Biochemist: A leucine on a strand, beside a helix rich in alanines, marks this site on a short-subunit dehydrogenase from Actinomycetes.

The target, possibly one domain of the protein, is: MTRPTALITGGAGGIGAATAVRLAARGHRVAIADIDAARGVELAERIGGLFLPADIASPEDNERTVAAAVAAFGRLDAVVLNAGVAGRCGFHDFSVAAYRETMAIDLDGAVYGMNACLPRLREQGGGSIAVVSSLAGLTPSPDPFYSAAKHALIGLVGSAALLYAADGVRVNAVCPGVTDTPLISAFRAELLGAGILAAEPDEIAACVEAVLESEGTGEAWVVQAGRPGTRVPRPDLPVAGVGAAGRHRPAGPPQP

The starting minibinder is: MKFKIKMKDGLPFEDADSVDLDDLSPDARLIGMAKIDGKTIELYENTDDDGNKVIVARVTPDDD

Predicted complex (target, then binder):
């Protein structure tokens, strides 16, 4: 029978690799896209999947990658947009080039991935996208441009979910805390010495899988070491206006 | 959108028994590979007669 299909960007390492392994073990046909061909080929062979070399900061590479996965599998049921790097600079050592490099990977890569896959998911009648953001996308971080990009992903998820809900396409964010991956390798010893808990990548991947399978859309889920993933409540801030049905406001102000 | 997909008989390449590359242009390049269910699938970026970018595949049974 038809096995579910998945495409994972940043899939050769860290959370992406753990997600690829998990989805493959659950019976998915899995494509992984990554710039690291050596790790990517090794993983794809291990899980019986497809490796697609891709620079996620390239719009054309995103288009090619999505097209290739659809060609191989006939459809995409799940898309995980996971590529990311730590910020290349902050305000104390600001460089336009370093700032742009950060944004090109952490924000633009997800924009290009969404743009490549959303029309095809609409055409096929649905699908599920998980965008890997960060706890730094929901709360302050000393890494300002990483945090700005990860916050922007939450906004993009909400907007894409709104625009594509009628097409049967769900779009949600997964926001990991500190995770033991190559992304933290330069800081790993300092973090562990400070008593900061680092999640195993599979703890994050379990939340990604749950989010892909959930019925919700436009949601953000937080997952940290030793804790199950939980949905972050969305603010209820309706746009000001008069009610469409409104002949009167409901009674009444609260009584003292 | 930017890439057309050319499937044999409307089947995804993973489900095909084999696919020839008879119309592969000389400048086609390998862009991906999988070993799935006893088959090797090689994906190529190709250019069709109208100049469009197309994803095609060679599908061959694995040697024993």

How do they meet?

Structural biologist: Every structure and binding effect here is computed rather than measured. That leucine, target Leu50, lies against binder Ala34 and Leu43. Binder Phe3, Ile5, Met7 and Ile55 line the target helix from Glu60 to Ala71.

Biochemist: What do the mutations I5E and A34Y do?

Structural biologist: The variant is far less likely to bind, by the model. Binder Ile5 normally rests on target Ala67, Val70, Ala71 and Arg120, but now no reliable pose emerges. A charge on that mostly nonpolar patch could be responsible, as could a bulky ring beside target Leu50.

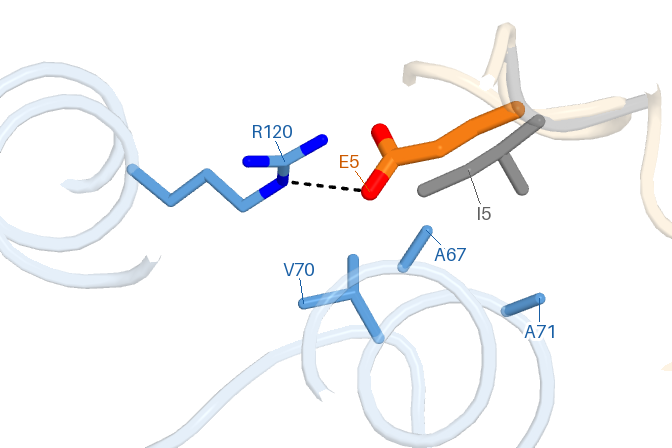
I5E, with the old side chain gray, the new one orange, and target Ala67, Val70, Ala71 and Arg120 blue. These views use one predicted model apiece and draw its polar contacts as dashes; the discussion ignores those that don't recur across predictions.

Biochemist: And I36M with L43I?

Structural biologist: By the model, this variant is more likely to bind, and it becomes the incumbent, the design carried forward. On the binder's first strand, Ile36 only grazes the target, whereas the longer, flexible methionine reaches target Arg29, Gly49 and Phe73. Binder position 43 keeps its partners, though neither mutation is isolated.

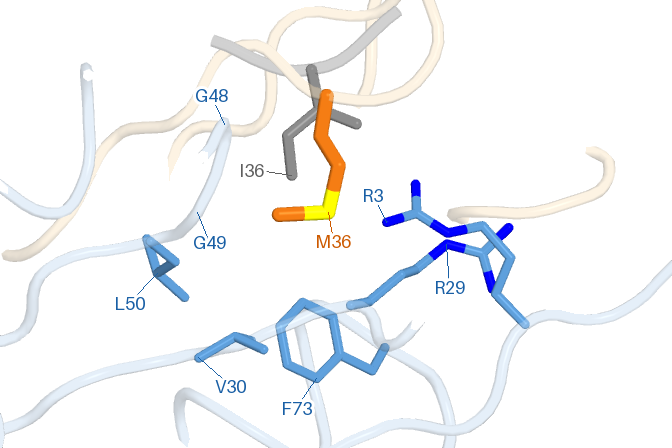
I36M among target residues including Arg29, Gly49 and Phe73.

Biochemist: What about P12M and E14L?

Structural biologist: Binding is far less likely than for the incumbent, by the model. In the binder's loop, Pro12 has no stable contact to lose, while Glu14 forms a salt bridge with target Arg29. The variant cannot be placed with confidence, so the cause stays open.

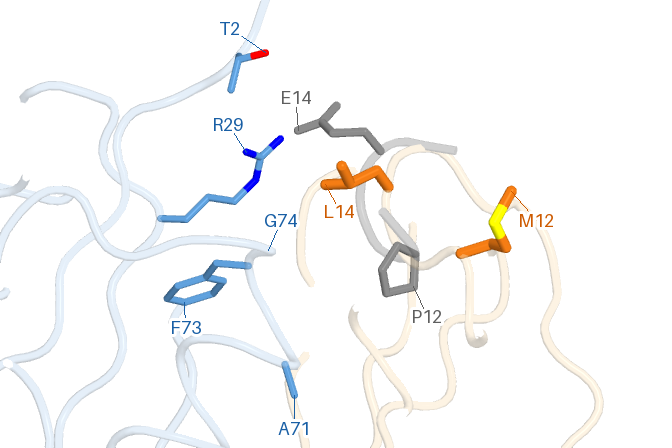
P12M and E14L laid onto the incumbent's pose, near target Arg29, Ala71, Phe73 and Gly74.

Biochemist: What happens with F3R and E45D?

Structural biologist: The model makes binding much less likely. Binder Phe3 lies across target Glu60, Glu63, Arg64 and Ala67, while arginine finds no lasting partner. The shorter binder Asp45 still touches target Arg64 but loses the salt bridge. Either loss could matter.

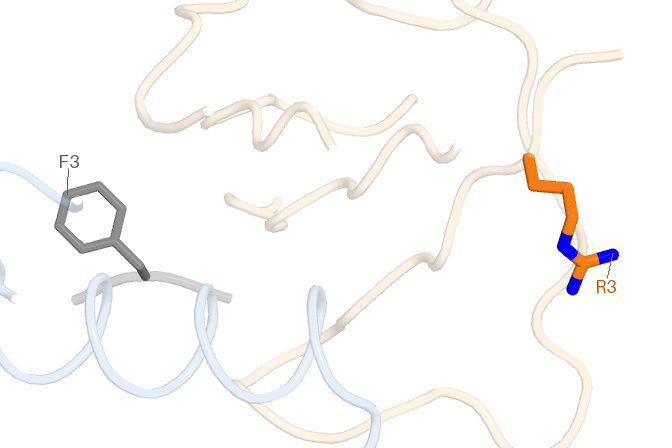
F3R, with the old binder laid onto the new pose and no target residue near enough to draw.

Biochemist: How does E14A fare with M33T?

Structural biologist: It is far more likely to bind, by the model, and both mutations join the incumbent. Binder Ala14 trades the salt bridge for a backbone hydrogen bond to target Ala72, and binder Pro12 and Phe13 gain contacts around the helix end. Where binder Met33 merely brushes the target strand, Thr33 bonds backbone to backbone with target Phe51. Threonine's preference for strands may help, but the credit belongs to the pair.

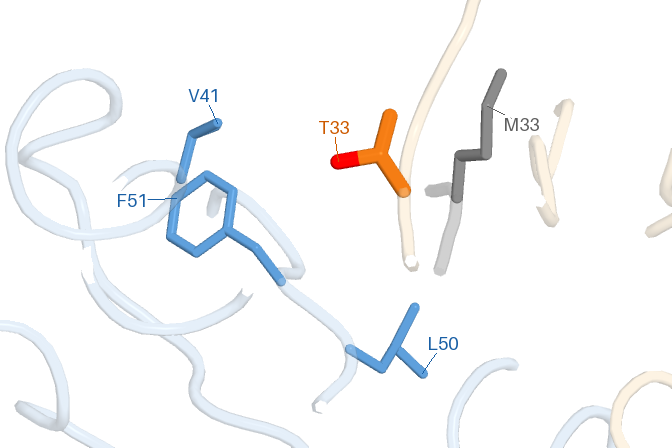
M33T beside target Val41, Leu50 and Phe51.

Biochemist: And P12D with D15V?

Structural biologist: Predicted binding becomes far less likely. Binder Pro12 sits on target Phe73 and Gly74, and binder Asp15 pairs with target Arg29. The variant shifts, putting its Val15 on target Ala67, Val70 and Ala71 and its Asp12 near target Glu63, where like charges probably repel. Binder Phe3 also loses its helix contacts.

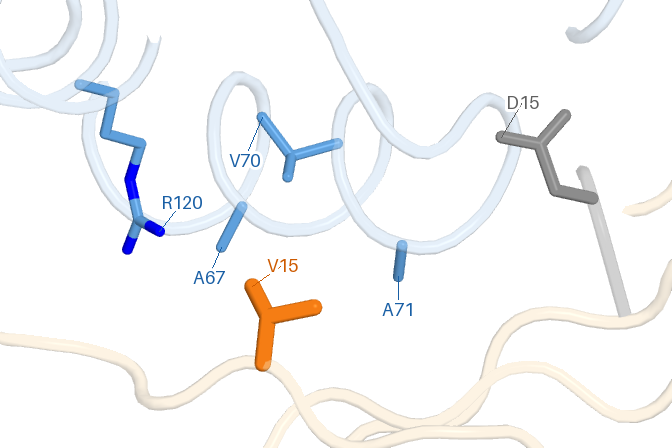
D15V, with the old binder laid onto the new pose, near target Ala67, Val70, Ala71 and Arg120.

Biochemist: What comes of A34H and I43V?

Structural biologist: This variant is much less likely to bind, by the model, and has no dependable pose. Binder Ala34 and Ile43 both touch target Leu50 from neighbouring strands. Enlarging one while shortening the other may spoil that fit.

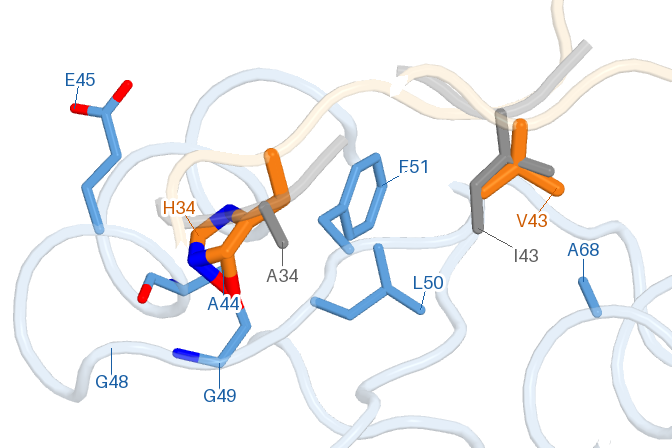
A34H and I43V around target Gly49, Leu50, Phe51 and Ala68.

Biochemist: Suppose A34H comes with F3Y instead?

Structural biologist: Again the model finds binding far less likely. Binder Tyr3 keeps phenylalanine's partners and adds a hydrogen bond to target Glu60, and binder His34 reaches target Gly49 as well as Leu50. However, binder Met7 leaves target Ala71, and binder Phe13 leaves target Ala72. Those losses may outweigh the local gains.

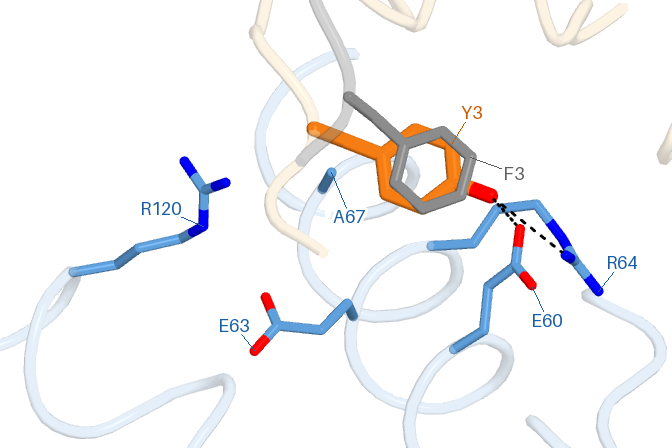
F3Y against target Glu60, Glu63, Arg64, Ala67 and Arg120.

Biochemist: How about D15W with I43L?

Structural biologist: The computed likelihood of binding falls sharply. Binder Trp15 touches target Met1 but cannot replace aspartate's salt bridge to target Arg29. Binder Leu43 keeps target Leu50 and adds Ala68, so the lost charge pair is the more obvious suspect, though unproven.

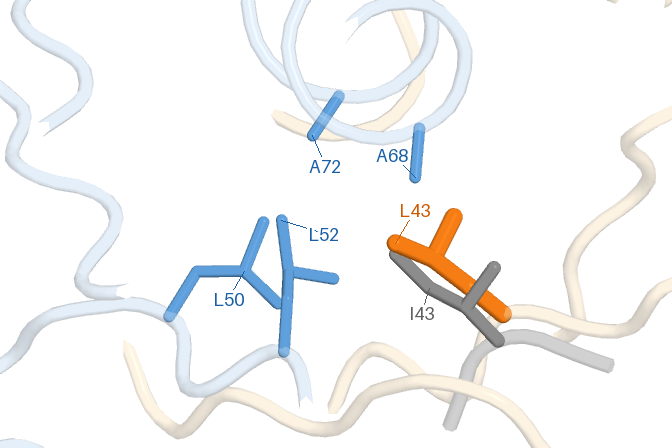
I43L beside target Leu50, Leu52, Ala68 and Ala72.

Biochemist: And M1K with G32L?

Structural biologist: They leave the design far less likely to bind, by the model, with its placement uncertain. Binder Met1 normally covers target Pro59, Glu60 and Glu63, and binder Gly32 skims the target from Leu50 to Pro53. A leucine where there was no side chain might hold the strands apart.

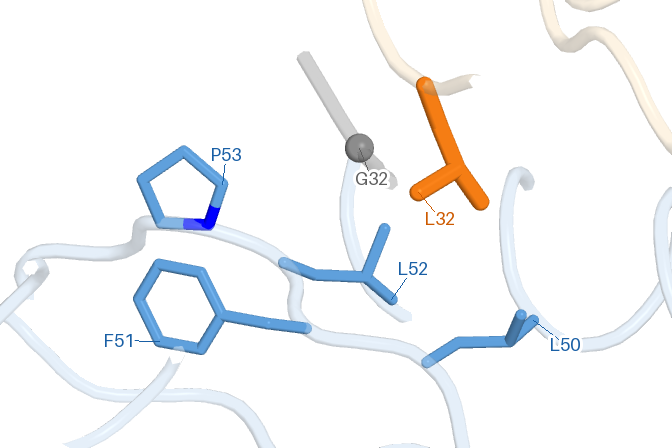
G32L facing target Leu50, Phe51, Leu52 and Pro53.

Biochemist: What does F3Y do alongside P12V?

Structural biologist: By the model, binding is much less likely. Binder Tyr3 again bonds to target Glu60, and binder Val12 retains proline's contacts with target Phe73 and Gly74. Yet binder Phe13 loses its backbone bonds to target Ala71 and Ala72. Proline's rigidity may shape this loop, although both tyrosine variants disturb it.

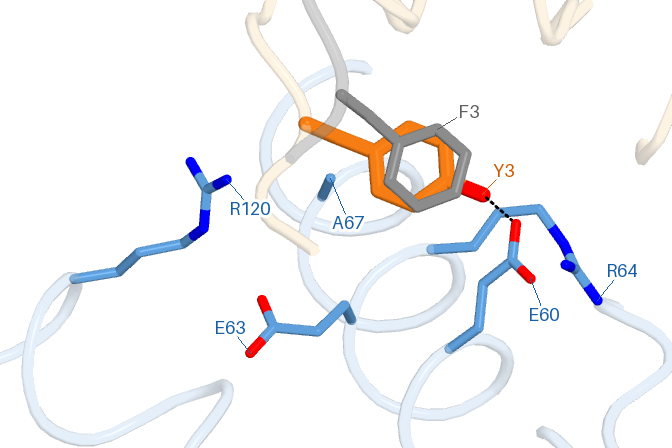
F3Y near target Glu60, Glu63, Arg64, Ala67 and Arg120.

Biochemist: What about D37F and E45R?

Structural biologist: That variant is predicted to be far less likely to bind, and no trustworthy pose appears. Binder Asp37 pairs with target Arg3 and Arg29, and binder Glu45 with target Arg64. Both acids are now gone, and the new arginine could repel target Arg64.

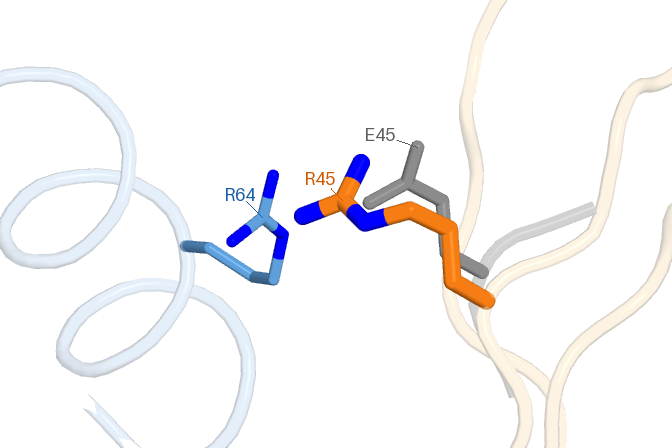
E45R laid onto the incumbent's pose, beside target Arg64.

Biochemist: And T33Y with I43V?

Structural biologist: Binding is far less likely in the model. Binder Tyr33 only grazes the target strand, losing threonine's backbone bond to target Phe51, while binder Val43 still meets target Leu50. Poorer strand pairing is plausible, and the binder's loop also sheds contacts with target Ala71 and Phe73.

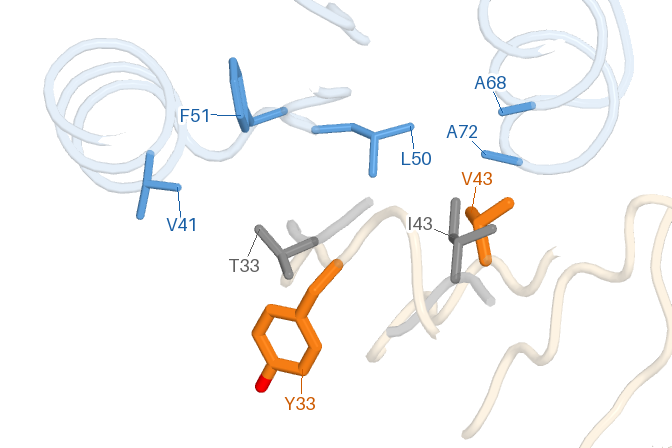
T33Y and I43V with target Val41, Leu50, Phe51, Ala68 and Ala72.

Biochemist: How do F3D and K35E fare?

Structural biologist: The model's chance of binding drops steeply. Binder Asp3 loses phenylalanine's hold on the helix, perhaps repelled by target Glu60 and Glu63. Binder Lys35 lies against target Glu45, whereas glutamate there just brushes target Gly48. Both mutations put acids where the target is already acidic, and the pose moves.

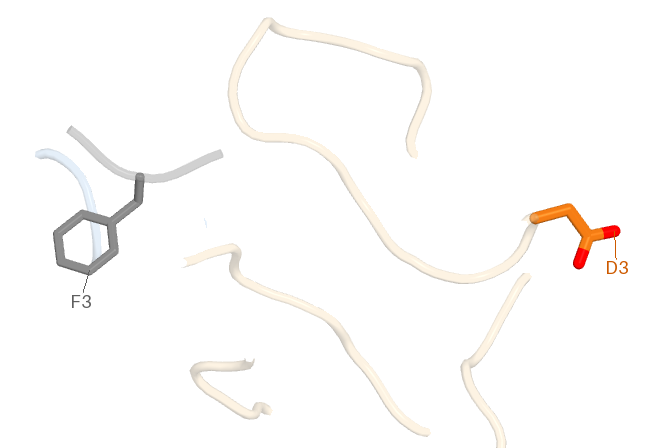
F3D, with the old binder laid onto the new pose and no target residue within drawing range.

Biochemist: What follows from F13D and K53E?

Structural biologist: The design is much less likely to bind, by the model. Binder Phe13 hugs target Ala71 and Ala72, and binder Lys53 bridges to target Glu60, but neither replacement keeps a stable contact. Binder Ala14 and Asp15 lose their bonds too, suggesting that the loop works as a unit.

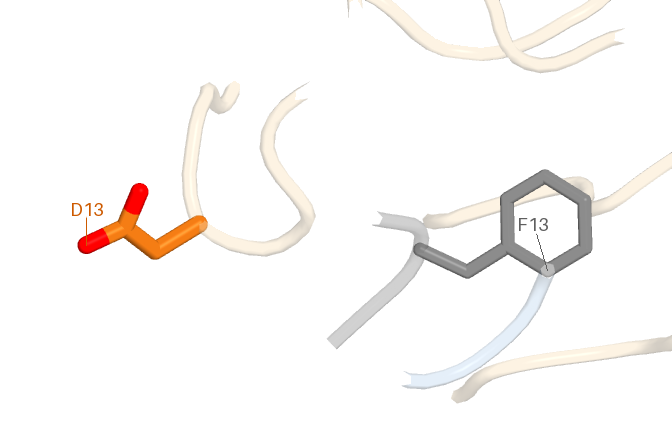
F13D, with the old binder laid onto the new pose and no target residue close enough to show.

Biochemist: And A34L with D37S?

Structural biologist: Far less likely to bind, the model says, and without a convincing pose. Leucine may crowd target Leu50 where binder Ala34 fits, and neutral serine cannot reproduce binder Asp37's salt bridges to target Arg3 and Arg29.

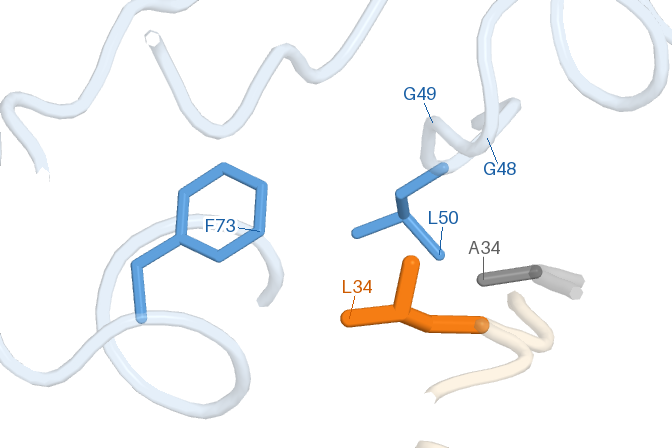
A34L beside target Gly48, Gly49, Leu50 and Phe73.

Biochemist: What about F13Q and K35H?

Structural biologist: By the model, this variant is far less likely to bind. Binder Gln13 loses phenylalanine's place on the helix end, and binder Ala14 and Asp15 again lose their bonds. Binder His35 gives up lysine's contact with target Glu45 and hardly reaches Gly48. Since glutamine is neutral, the missing ring may matter more than charge at position 13.

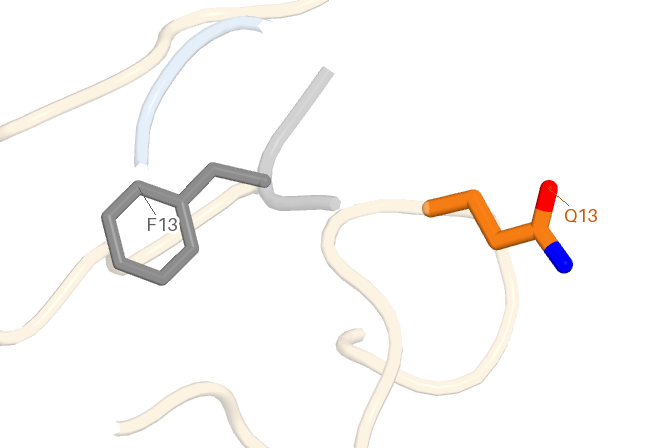
F13Q, with the old binder laid onto the new pose and no target residue near enough to appear.

Biochemist: Which design comes out best overall?

Structural biologist: The incumbent carrying E14A, M33T, I36M and L43I. By the model, it is far more likely to bind than the start, and its interface is confidently predicted.

Its sequence is: MKFKIKMKDGLPFADADSVDLDDLSPDARLIGTAKMDGKTIEIYENTDDDGNKVIVARVTPDDD

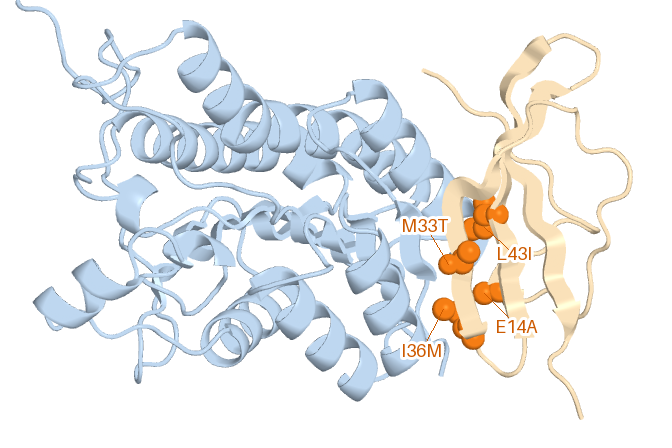
The final complex, with the target pale blue, the binder pale orange and the mutated side chains as orange spheres.

Biochemist: So what does this target want from a binder?

Structural biologist: The predictions favor backbone pairing at two places, supported by nonpolar packing. Along target Gly49 to Phe51, that means binder Thr33, small residues at 32 and 34, and hydrophobic Met36 and Ile43. Around target Ala71 to Gly74, it means a binder loop of Pro12, Phe13 and Ala14. Binder Phe3, Ile5, Met7 and Ile55 cover the helix.

They also favor complementary charges: binder Asp15 and Asp37 by target Arg29, binder Glu45 by target Arg64, and binder Lys35 and Lys53 by target Glu45 and Glu60, respectively. They disfavor bulk at binder positions 32 to 34, polar replacements for either phenylalanine, and removing or reversing those charges. Because the mutations come in pairs, each single-position preference remains an inference.